# Mutating a nanobody against an Adhaeribacter anti-sigma factor antagonist

The target was an anti-sigma factor antagonist from Adhaeribacter, possibly a single domain of it: MELYHEIKAQAYVLILSGNLDGNNTGEIDNILKKAVKSKKKNVLVDCRNLKYISSAGLGVFLSNLPAFKEKAINLIFYGLRPGVRKVFSYLGLDAILTIKDNLEEEQYDVALT

The starting nanobody, numbered sequentially along the chain like the target: QVQLVESGGGLVQAGGSLRLSCAASGYTSSIFLMGWFRQAPGKEREGVAAMSWAGNLTLYADSVKGRFTISRDKGKNTVYLQMDSLKPEDTATYYCAAIFLSDGPEPAVQWGQGTQVTVSS

Computed backbone of the complex, before any changes:
């Protein structure tokens, strides 16, 4: 599991690669706390290279959502592979979390440019 | 384990209201999120609303925002879904669910028996 971040003009971008499970939650928790402190309105989670996610791995994002909502920060997952997307769907979270197939949608072009 | 019992479903006319209740028992301290799913005939089950067991997070599907409210009595193991401004498309079996964290690909959800909500036009 490799984790990178980029700070852009309108967004804090997390880039996930490999497998995310309970062994990675501490590292993810730390960077999400940094993202909250960044004052960015959008936190984008780049999942294009994410091969696997467990519910424990997904749980670290959910545990940080109260801080995001308090600061009016949008948490957005994009580029989910079909297998990973199924975990979100199975847990019923795809109707509740913000999930995008890609970032070519007009509402996100400004945040990424 | 955890046992979930739903109540409060029924038949209501469009524009009406219903309040669903879900009582949790057993090892409830292990619950991460508790919430409501619904399934209409011929459709996949979808999440409707959820709240963290700690009470500091609520989540809603876009289709129900502003109409449905999830709540919990502090210190009690009962979660409620207040459903206002009901539409025919809200017709479904509503399931209470407890979500647990796990590292496996296995299901991390405990389901209730379901309660029917029917909204007539």
């Amino acid at each position: 599991m490799e984790l990178y971040h980029e700070i852009k003009a309108q967004a804090y971008v997390l880039i996930l690669s490999g497998n995310l499970d309970g062994n990675n939650t501490g590292e993810i928790d730390n960077i999400l706390k940094k993202a909250v402190k960044s004052k960015k309105k959008n936190v984008l989670v780049d999942c294009r290279n994410l091969k696997y996610i467990s519910s424990a791995g997904l749980g670290v994002f959910l545990s940080n959502l109260p801080a995001f909502k308090e600061k009016a920060i949008n948490l957005i997952f994009y580029g989910l592979r079909p297998g990973v997307r199924k975990v979100f769907s199975y847990l019923g979270l795809d109707a509740i979390l913000t999930i995008k197939d890609n970032l070519e949608e007009e509402q996100y072009d400004v945040a990424l440019t | 384990q955890v046992q979930l019992v739903e109540s409060g479903g029924g038949l209501v006319q469009a524009g009406g209201s219903l309040r669903l209740s879900c009582a949790a028992s057993g090892y409830t301290s292990s619950i991460f999120l508790m919430g409501w799913f619904r399934q209409a005939p011929g459709k996949e089950r979808e999440g409707v609303a959820a709240m963290s067991w700690a009470g500091n997070l609520t989540l809603y599907a876009d289709s129900v925002k502003g109409r449905f409210t999830i709540s919990r009595d502090k210190g009690k193991n009962t979660v409620y879904l207040q459903m206002d401004s009901l539409k025919p498309e809200d017709t479904a079996t509503y399931y209470c669910a407890a979500i647990f964290l796990s590292d496996g690909p296995e299901p991390a959800v405990q389901w209730g028996q379901g309660t029917q909500v029917t909204v007539s036009s």

None of these binders was made or tested, so every structure and binding effect here is computed.

## 1. Pro105 to Met

Changing Pro105 to Met sharply reduced predicted binding. This CDR3 proline had only grazed the target's Tyr52, yet with methionine the nanobody could not be placed reliably. Proline restricts the backbone, so its value may have lain in shaping the loop.

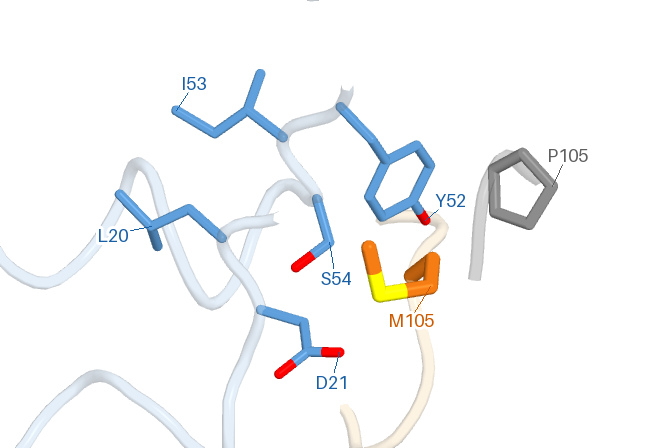
Pro105 to Met laid onto the parent's pose near target Asp21, Tyr52 and Ser54, with the old side chain gray, the new one orange and target residues blue. Here and below, any dashes link polar atoms that lie close in one sampled model; the discussion ignores those that don't recur across predictions.

## 2. Ala54 to Ser and Ser102 to Thr

Here's what Ala54 to Ser with Ser102 to Thr did: it raised predicted affinity, and the pair became the parent sequence. Binder position 54, in CDR2, made no lasting contact in either form. In CDR3, Thr102 kept serine's hydrogen bonding to target Ser55 and Ala56 at the start of a helix, and added a backbone hydrogen bond to target Ser54. That may have outweighed lost packing of binder Phe37 against target Leu91 and binder Leu57 against target Leu65, though neither mutation can take sole credit.

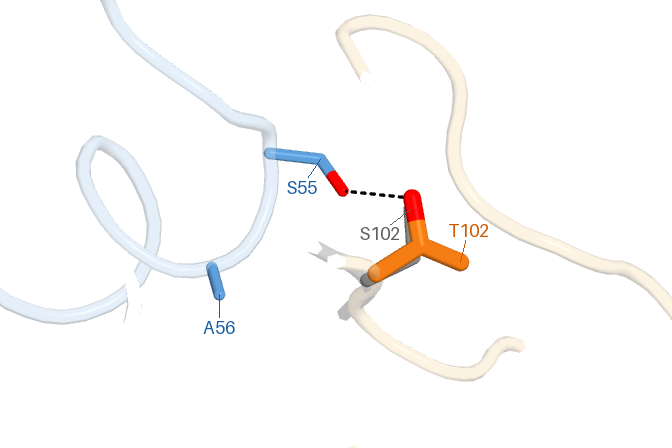
Ser102 to Thr beside target Ser55 and Ala56.

## 3. Leu101 to Ile and Glu106 to Asp

Leu101 to Ile with Glu106 to Asp gave what was likely a far poorer binder than the parent sequence. Isoleucine still lay against target Ser55 and Ala56 but no longer reached Gly59. The shorter aspartate left target Tyr90 and only brushed Ser55. Binder Asp103 also lost its hydrogen bond to the backbone of target Gly22. Binder Leu57 regained target Leu65, but the CDR3 losses apparently mattered more.

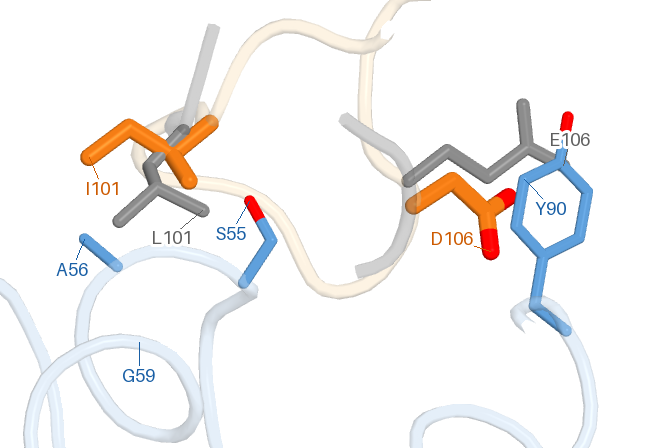
Leu101 to Ile and Glu106 to Asp with target Ser55, Ala56, Gly59 and Tyr90.

## 4. Pro107 to Gly

Variant Pro107 to Gly showed a computed gain in affinity and was carried forward. Proline had rested against target Ser55, Tyr90 and Leu91, whereas glycine made no stable contact. Nearby binder residues also let go, Leu101 and Gly104 of target Ser55 and Glu106 of Tyr90. In exchange, the framework's Phe37 settled against target Leu91 and Gly92, and CDR2's Thr58 formed a backbone hydrogen bond to target Lys69. A smaller, more flexible residue may have let the whole nanobody sit better.

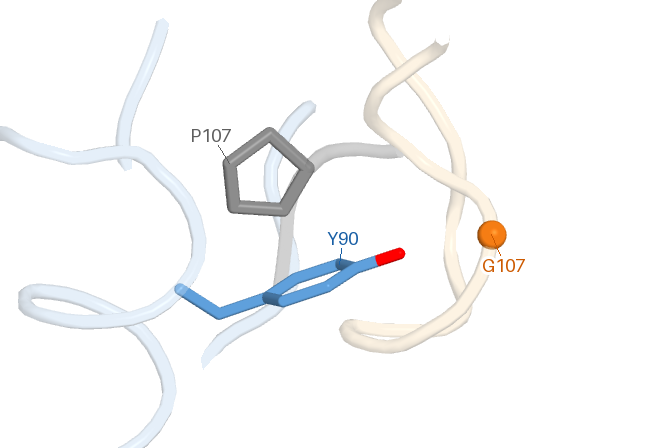
Pro107 to Gly near target Tyr90, with the old binder laid onto the new pose.

## 5. Ile99 to Pro

It seemed from the model that Ile99 to Pro was highly unfavorable to binding. Isoleucine, near the start of CDR3, had made a hydrophobic contact with target Leu91, and the mutant had no dependable binding arrangement. Proline lacks a backbone NH and may have distorted the base of the loop.

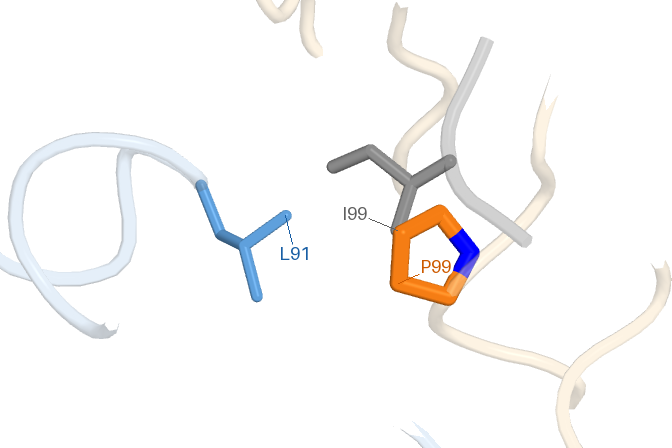
Ile99 to Pro next to target Leu91.

## 6. Phe100 to Asn and Gly107 to His

The variant with Phe100 to Asn and Gly107 to His behaved as a badly compromised binder in the prediction, with no clear position on the target. Phe100 had made a backbone hydrogen bond to target Ser55, which asparagine could in principle also make. Losing the aromatic ring may have unsettled CDR3, or histidine may have crowded the space glycine left open.

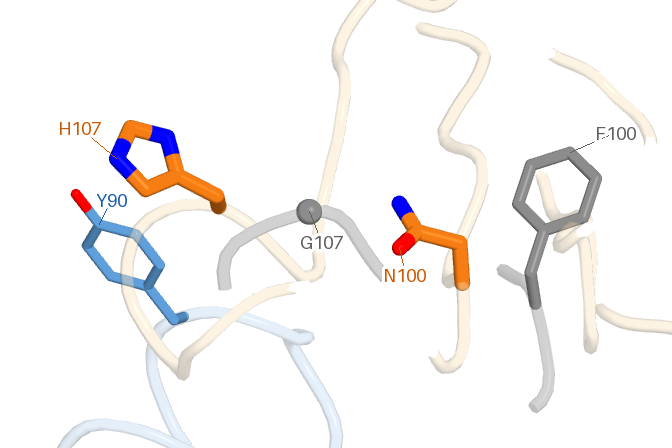
Phe100 to Asn and Gly107 to His with target Tyr90.

## 7. Thr102 to Ser

Reverting Thr102 to Ser sent predicted binding far down. Backbone hydrogen bonding to target Ser54, Ser55 and Ala56 survived, but the side-chain bond to Ser55 disappeared, as did the contact of binder Val109 with target Leu91. Both residues carry a hydroxyl, so threonine's extra methyl probably helped hold the local geometry. This isolated threonine's value, at least in this parent sequence.

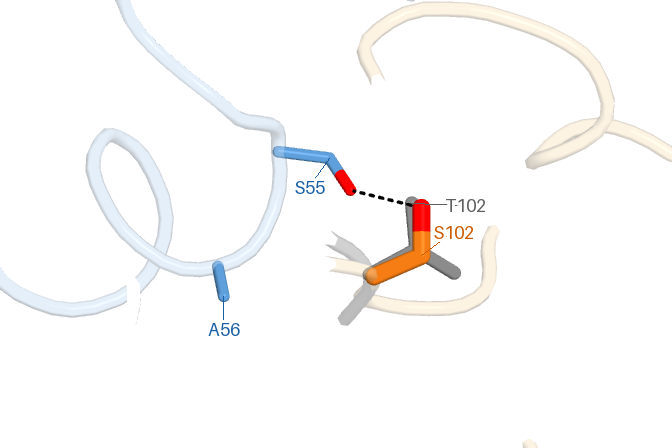
Thr102 to Ser beside target Ser55 and Ala56.

## 8. Ala108 to Leu

Here's what Ala108 to Leu did: it lowered modelled affinity steeply and left the complex poorly defined. The CDR3 alanine had been in light contact with target Ser55, Tyr90 and Leu91. A light contact need not mean spare room, and leucine was plausibly too large for the gap.

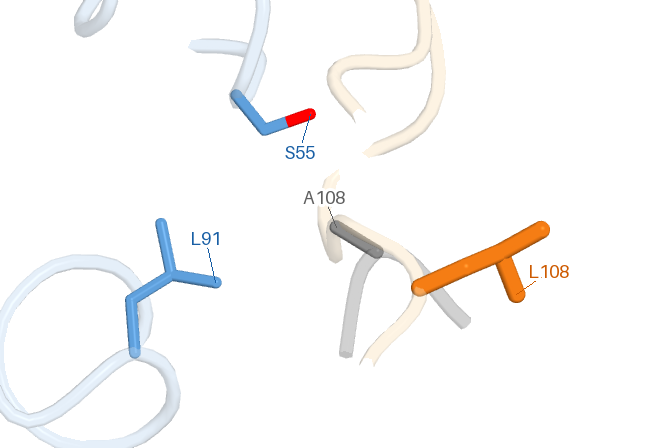
Ala108 to Leu near target Ser55 and Leu91.

## 9. Pro105 to Val and Gly107 to Val

Pro105 to Val with Gly107 to Val was predicted to bind far more weakly than the parent sequence, and no convincing complex emerged. Pro105 had skimmed target Tyr52 and Tyr90, while Gly107 held no regular contact. Lost contacts therefore explain little. Proline and glycine both favor turns, and branched valines may have suited this loop poorly.

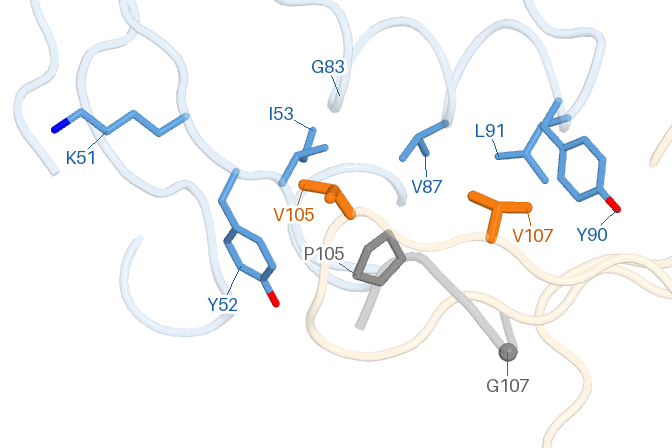
Pro105 to Val and Gly107 to Val among target residues including Tyr52, Val87, Tyr90 and Leu91.

## 10. Ile99 to Pro and Asp103 to Leu

Variant Ile99 to Pro plus Asp103 to Leu showed a large computed loss in affinity, with its placement uncertain. Asp103 had hydrogen bonded to the backbone of target Gly22 and, through its own backbone, to Tyr52, despite lying against the like-charged Asp21. Leucine removed that repulsion but also the polar side chain. Pro99, replacing the contact with target Leu91, had already been damaging alone, so leucine's effect remained unknown.

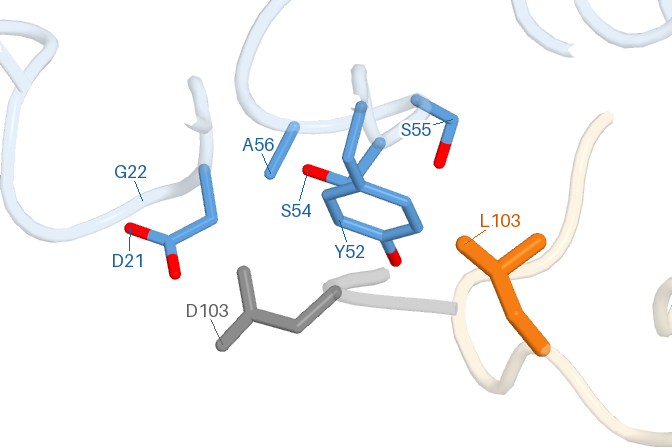
Asp103 to Leu laid onto the parent's pose near target Asp21, Gly22 and Tyr52.

## 11. Leu59 to Pro

Leu59 to Pro seemed strongly unfavorable to predicted binding. The leucine, at the end of CDR2, had leaned on Ile96 in a target helix. With proline the model found no trustworthy fit, perhaps because the ring disturbed the backbone where CDR2 runs into the framework.

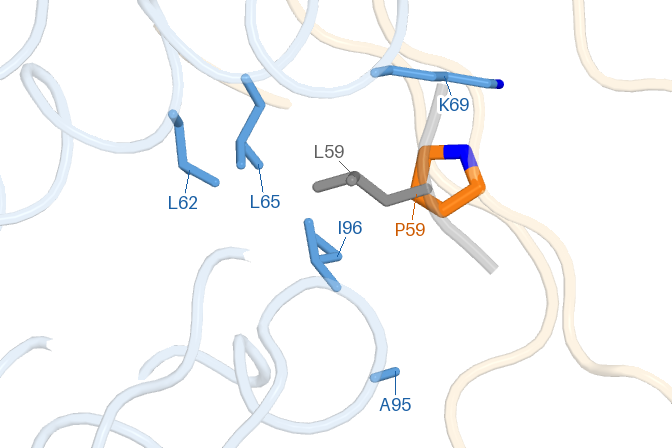
Leu59 to Pro with target Leu62, Leu65, Lys69, Ala95 and Ile96.

## 12. Gly107 to Leu and Val109 to Ile

The variant with Gly107 to Leu and Val109 to Ile was modelled as a much worse binder. Leu107 met target Ser55, Tyr90 and Leu91, as proline once had, while Ile109 lost valine's hold on Tyr90 and Leu91. Binder Leu101 and Gly104 regained target Ser55, and Leu101 also reached Gly59. However, binder Phe37 left target Gly92, and the backbone hydrogen bonds from binder Thr58 to Lys69 and Phe100 to Ser55 broke. This largely undid the rearrangement of design 4, suggesting that filling position 107 cost more elsewhere than it gained.

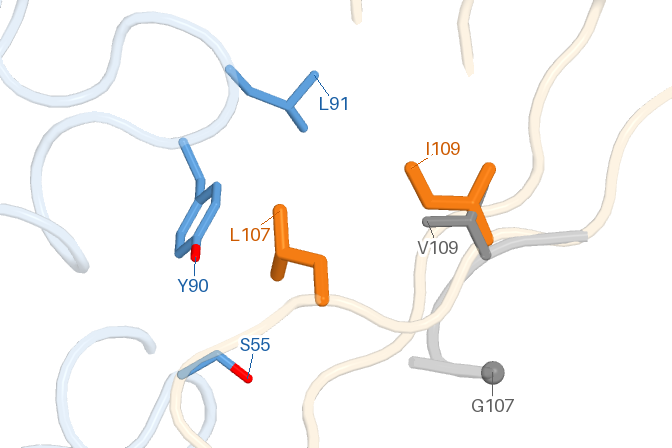
Gly107 to Leu and Val109 to Ile near target Ser55, Tyr90 and Leu91, with the old binder laid onto the new pose.

## 13. Thr102 to Ser and Gly107 to Val

With Thr102 to Ser and Gly107 to Val, predicted binding fell a long way. The model could not settle on a complex, leaving the fate of position 102's hydrogen bonds to target Ser54, Ser55 and Ala56 unclear. Serine had already been costly alone, and valine may have added crowding where glycine had stayed clear.

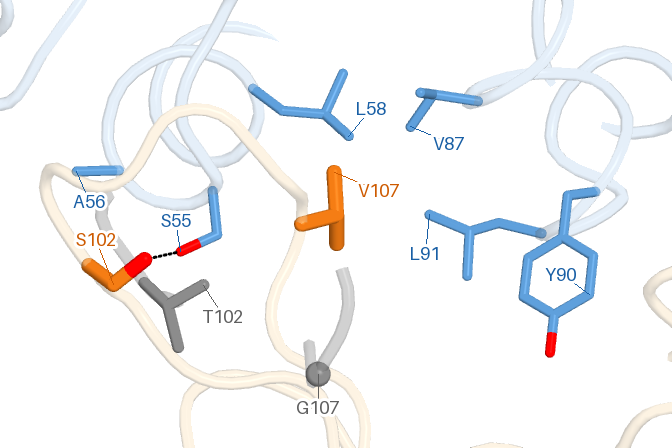
Thr102 to Ser and Gly107 to Val with target Ser55, Ala56, Tyr90 and Leu91.

## 14. Pro105 to Tyr and Ala108 to Tyr

Here's what Pro105 to Tyr with Ala108 to Tyr did: it cut computed affinity heavily and left no reliable structure for the complex. Both original residues had lightly touched target Tyr90, with Pro105 also near Tyr52 and Ala108 near Ser55 and Leu91. Aromatic rings can stack with tyrosines, but these probably overfilled the space or reshaped CDR3.

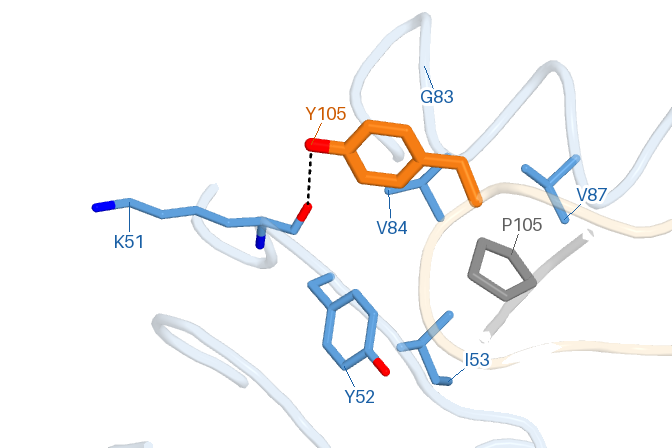
Pro105 to Tyr near target Lys51, Tyr52, Ile53 and Val87.

## 15. Leu59 to Tyr

Leu59 to Tyr likely made a far weaker binder than the parent sequence. Leucine's contact with target Ile96 gave way to an unresolved binding mode. Tyrosine is longer, more rigid and polar at its tip, and it may not have fitted against this hydrophobic patch.

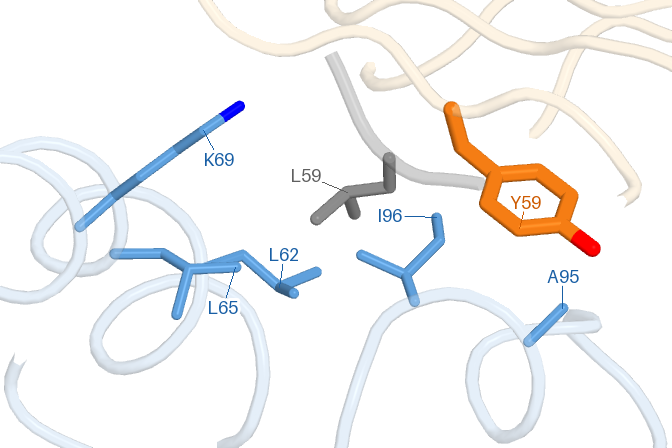
Leu59 to Tyr with target Leu62, Leu65, Lys69, Ala95 and Ile96.

## 16. Leu101 to Phe and Pro105 to Ala

Variant Leu101 to Phe plus Pro105 to Ala showed a major loss in predicted affinity and could not be positioned with confidence. Leu101 had sat against target Ala56, where a phenyl ring may have been too bulky. Yet every design lacking Pro105, with its glancing contacts to target Tyr52 and Tyr90, had fared badly, so either mutation could have been responsible.

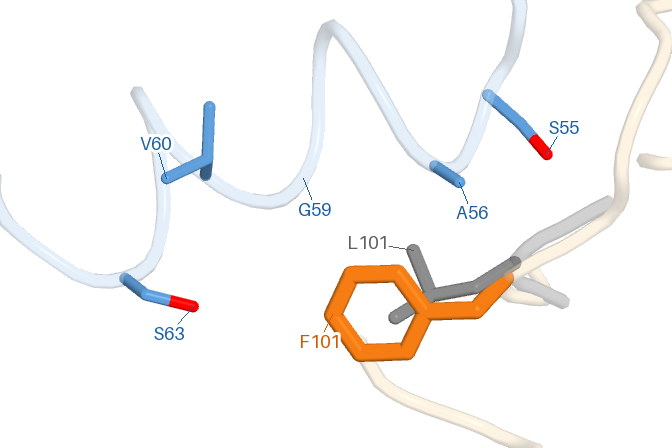
Leu101 to Phe near target Ser55, Ala56, Gly59 and Ser63.

## 17. Thr58 to Glu and Gly104 to Asp

Thr58 to Glu with Gly104 to Asp seemed favorable to binding in the model, and both joined the parent sequence. Glu58 only brushed target Lys69, where threonine had made a backbone hydrogen bond. Asp104 lost glycine's faint contact with target Tyr52 and Ser54. Binder Asp103 moved against target Ser54, while Thr102 lost its backbone bond to that residue and its side-chain bond to Ser55. Attraction between Glu58 and the lysine was conceivable, but the contacts did not explain the gain.

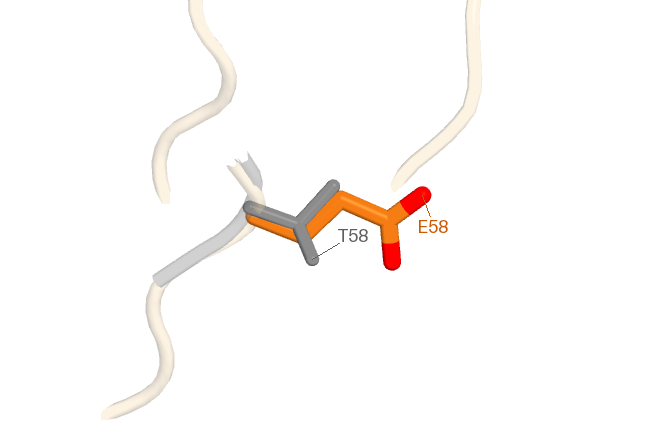
Thr58 to Glu, with no target residue close enough to be drawn.

## 18. Leu59 to Gly

Variant Leu59 to Gly behaved as an improved binder in the prediction and became the parent sequence. Leucine had lain against target Leu65 and Ile96, whereas glycine merely skimmed Ala95 and Ile96. Binder Leu33 and Ala50 now closed in on Ile96, and the framework's Tyr60 formed a backbone-to-backbone hydrogen bond with target Ala95. Binder Phe32, Ala61 and Ile99 lost contact with target Gly59, Ala95 and Leu91, respectively. Removing the side chain probably allowed a closer approach, which neither bulky tyrosine nor rigid proline had offered.

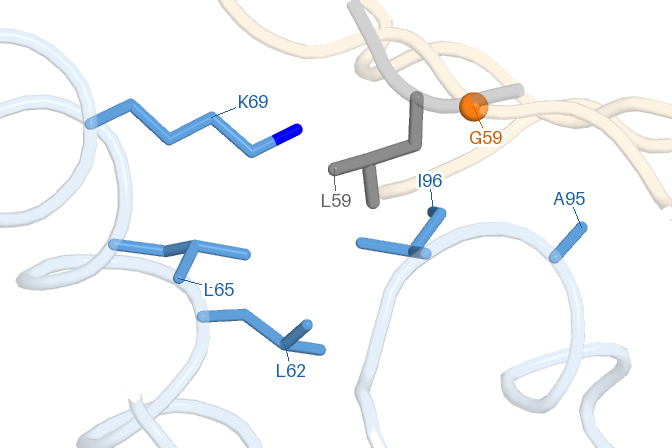
Leu59 to Gly with target Leu62, Leu65, Lys69, Ala95 and Ile96.

## 19. Leu33 to Tyr

Changing Leu33 to Tyr greatly reduced predicted binding. This CDR1 residue kept its contact with target Ile96, added Leu62 and Leu93, and hydrogen bonded to the backbone of Leu91. Binder Phe32 also regained target Gly59. These added contacts did not explain the loss, though burying a large ring and its hydroxyl among hydrophobic residues may have carried a cost.

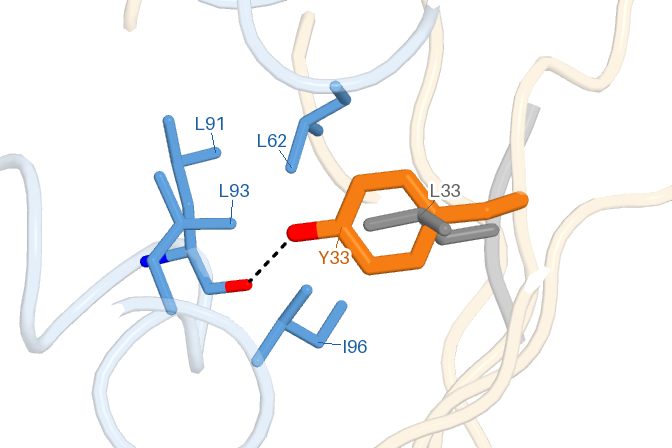
Leu33 to Tyr among target Leu62, Leu91, Leu93 and Ile96.

## What this target wants from a binder

The best sequence was design 18: QVQLVESGGGLVQAGGSLRLSCAASGYTSSIFLMGWFRQAPGKEREGVAAMSWSGNLEGYADSVKGRFTISRDKGKNTVYLQMDSLKPEDTATYYCAAIFLTDDPEGAVQWGQGTQVTVSS

It carried Ala54 to Ser, Thr58 to Glu, Leu59 to Gly, Ser102 to Thr, Gly104 to Asp and Pro107 to Gly. It was predicted to bind far better than the starting nanobody, with a confidently modelled interface.

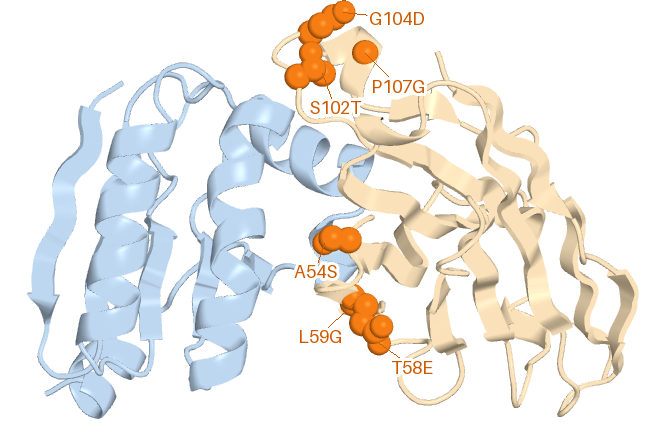
The final complex, with the target pale blue, the binder pale orange and side chains that differ from the start as orange spheres.

The predictions favored a polar CDR3 anchor at the start of the target's Ser55 helix. Binder Phe100 and Thr102 made backbone hydrogen bonds there, with threonine preferred over serine, while Asp103 bonded to target Gly22 and Ser54 despite the nearby Asp21.

Around that anchor, they favored hydrophobic side chains. Binder Phe32 met target Leu62, Leu57 met Leu65 and Pro66, Leu33 and Ala50 met Ile96, Phe37 met Gly92, Leu101 met Gly59, and Val109 met Tyr90. Glycine did best at binder positions 59 and 107, apparently letting other residues approach, including Tyr60 with its backbone bond to target Ala95.

The predictions argued against proline at binder positions 59 and 99, replacing Pro105, and extra bulk at 33, 59 and 108. Designs that refilled position 107 also fared badly, though always alongside another mutation. Overall, they favored a close fit of the whole binder over more contact from any one side chain.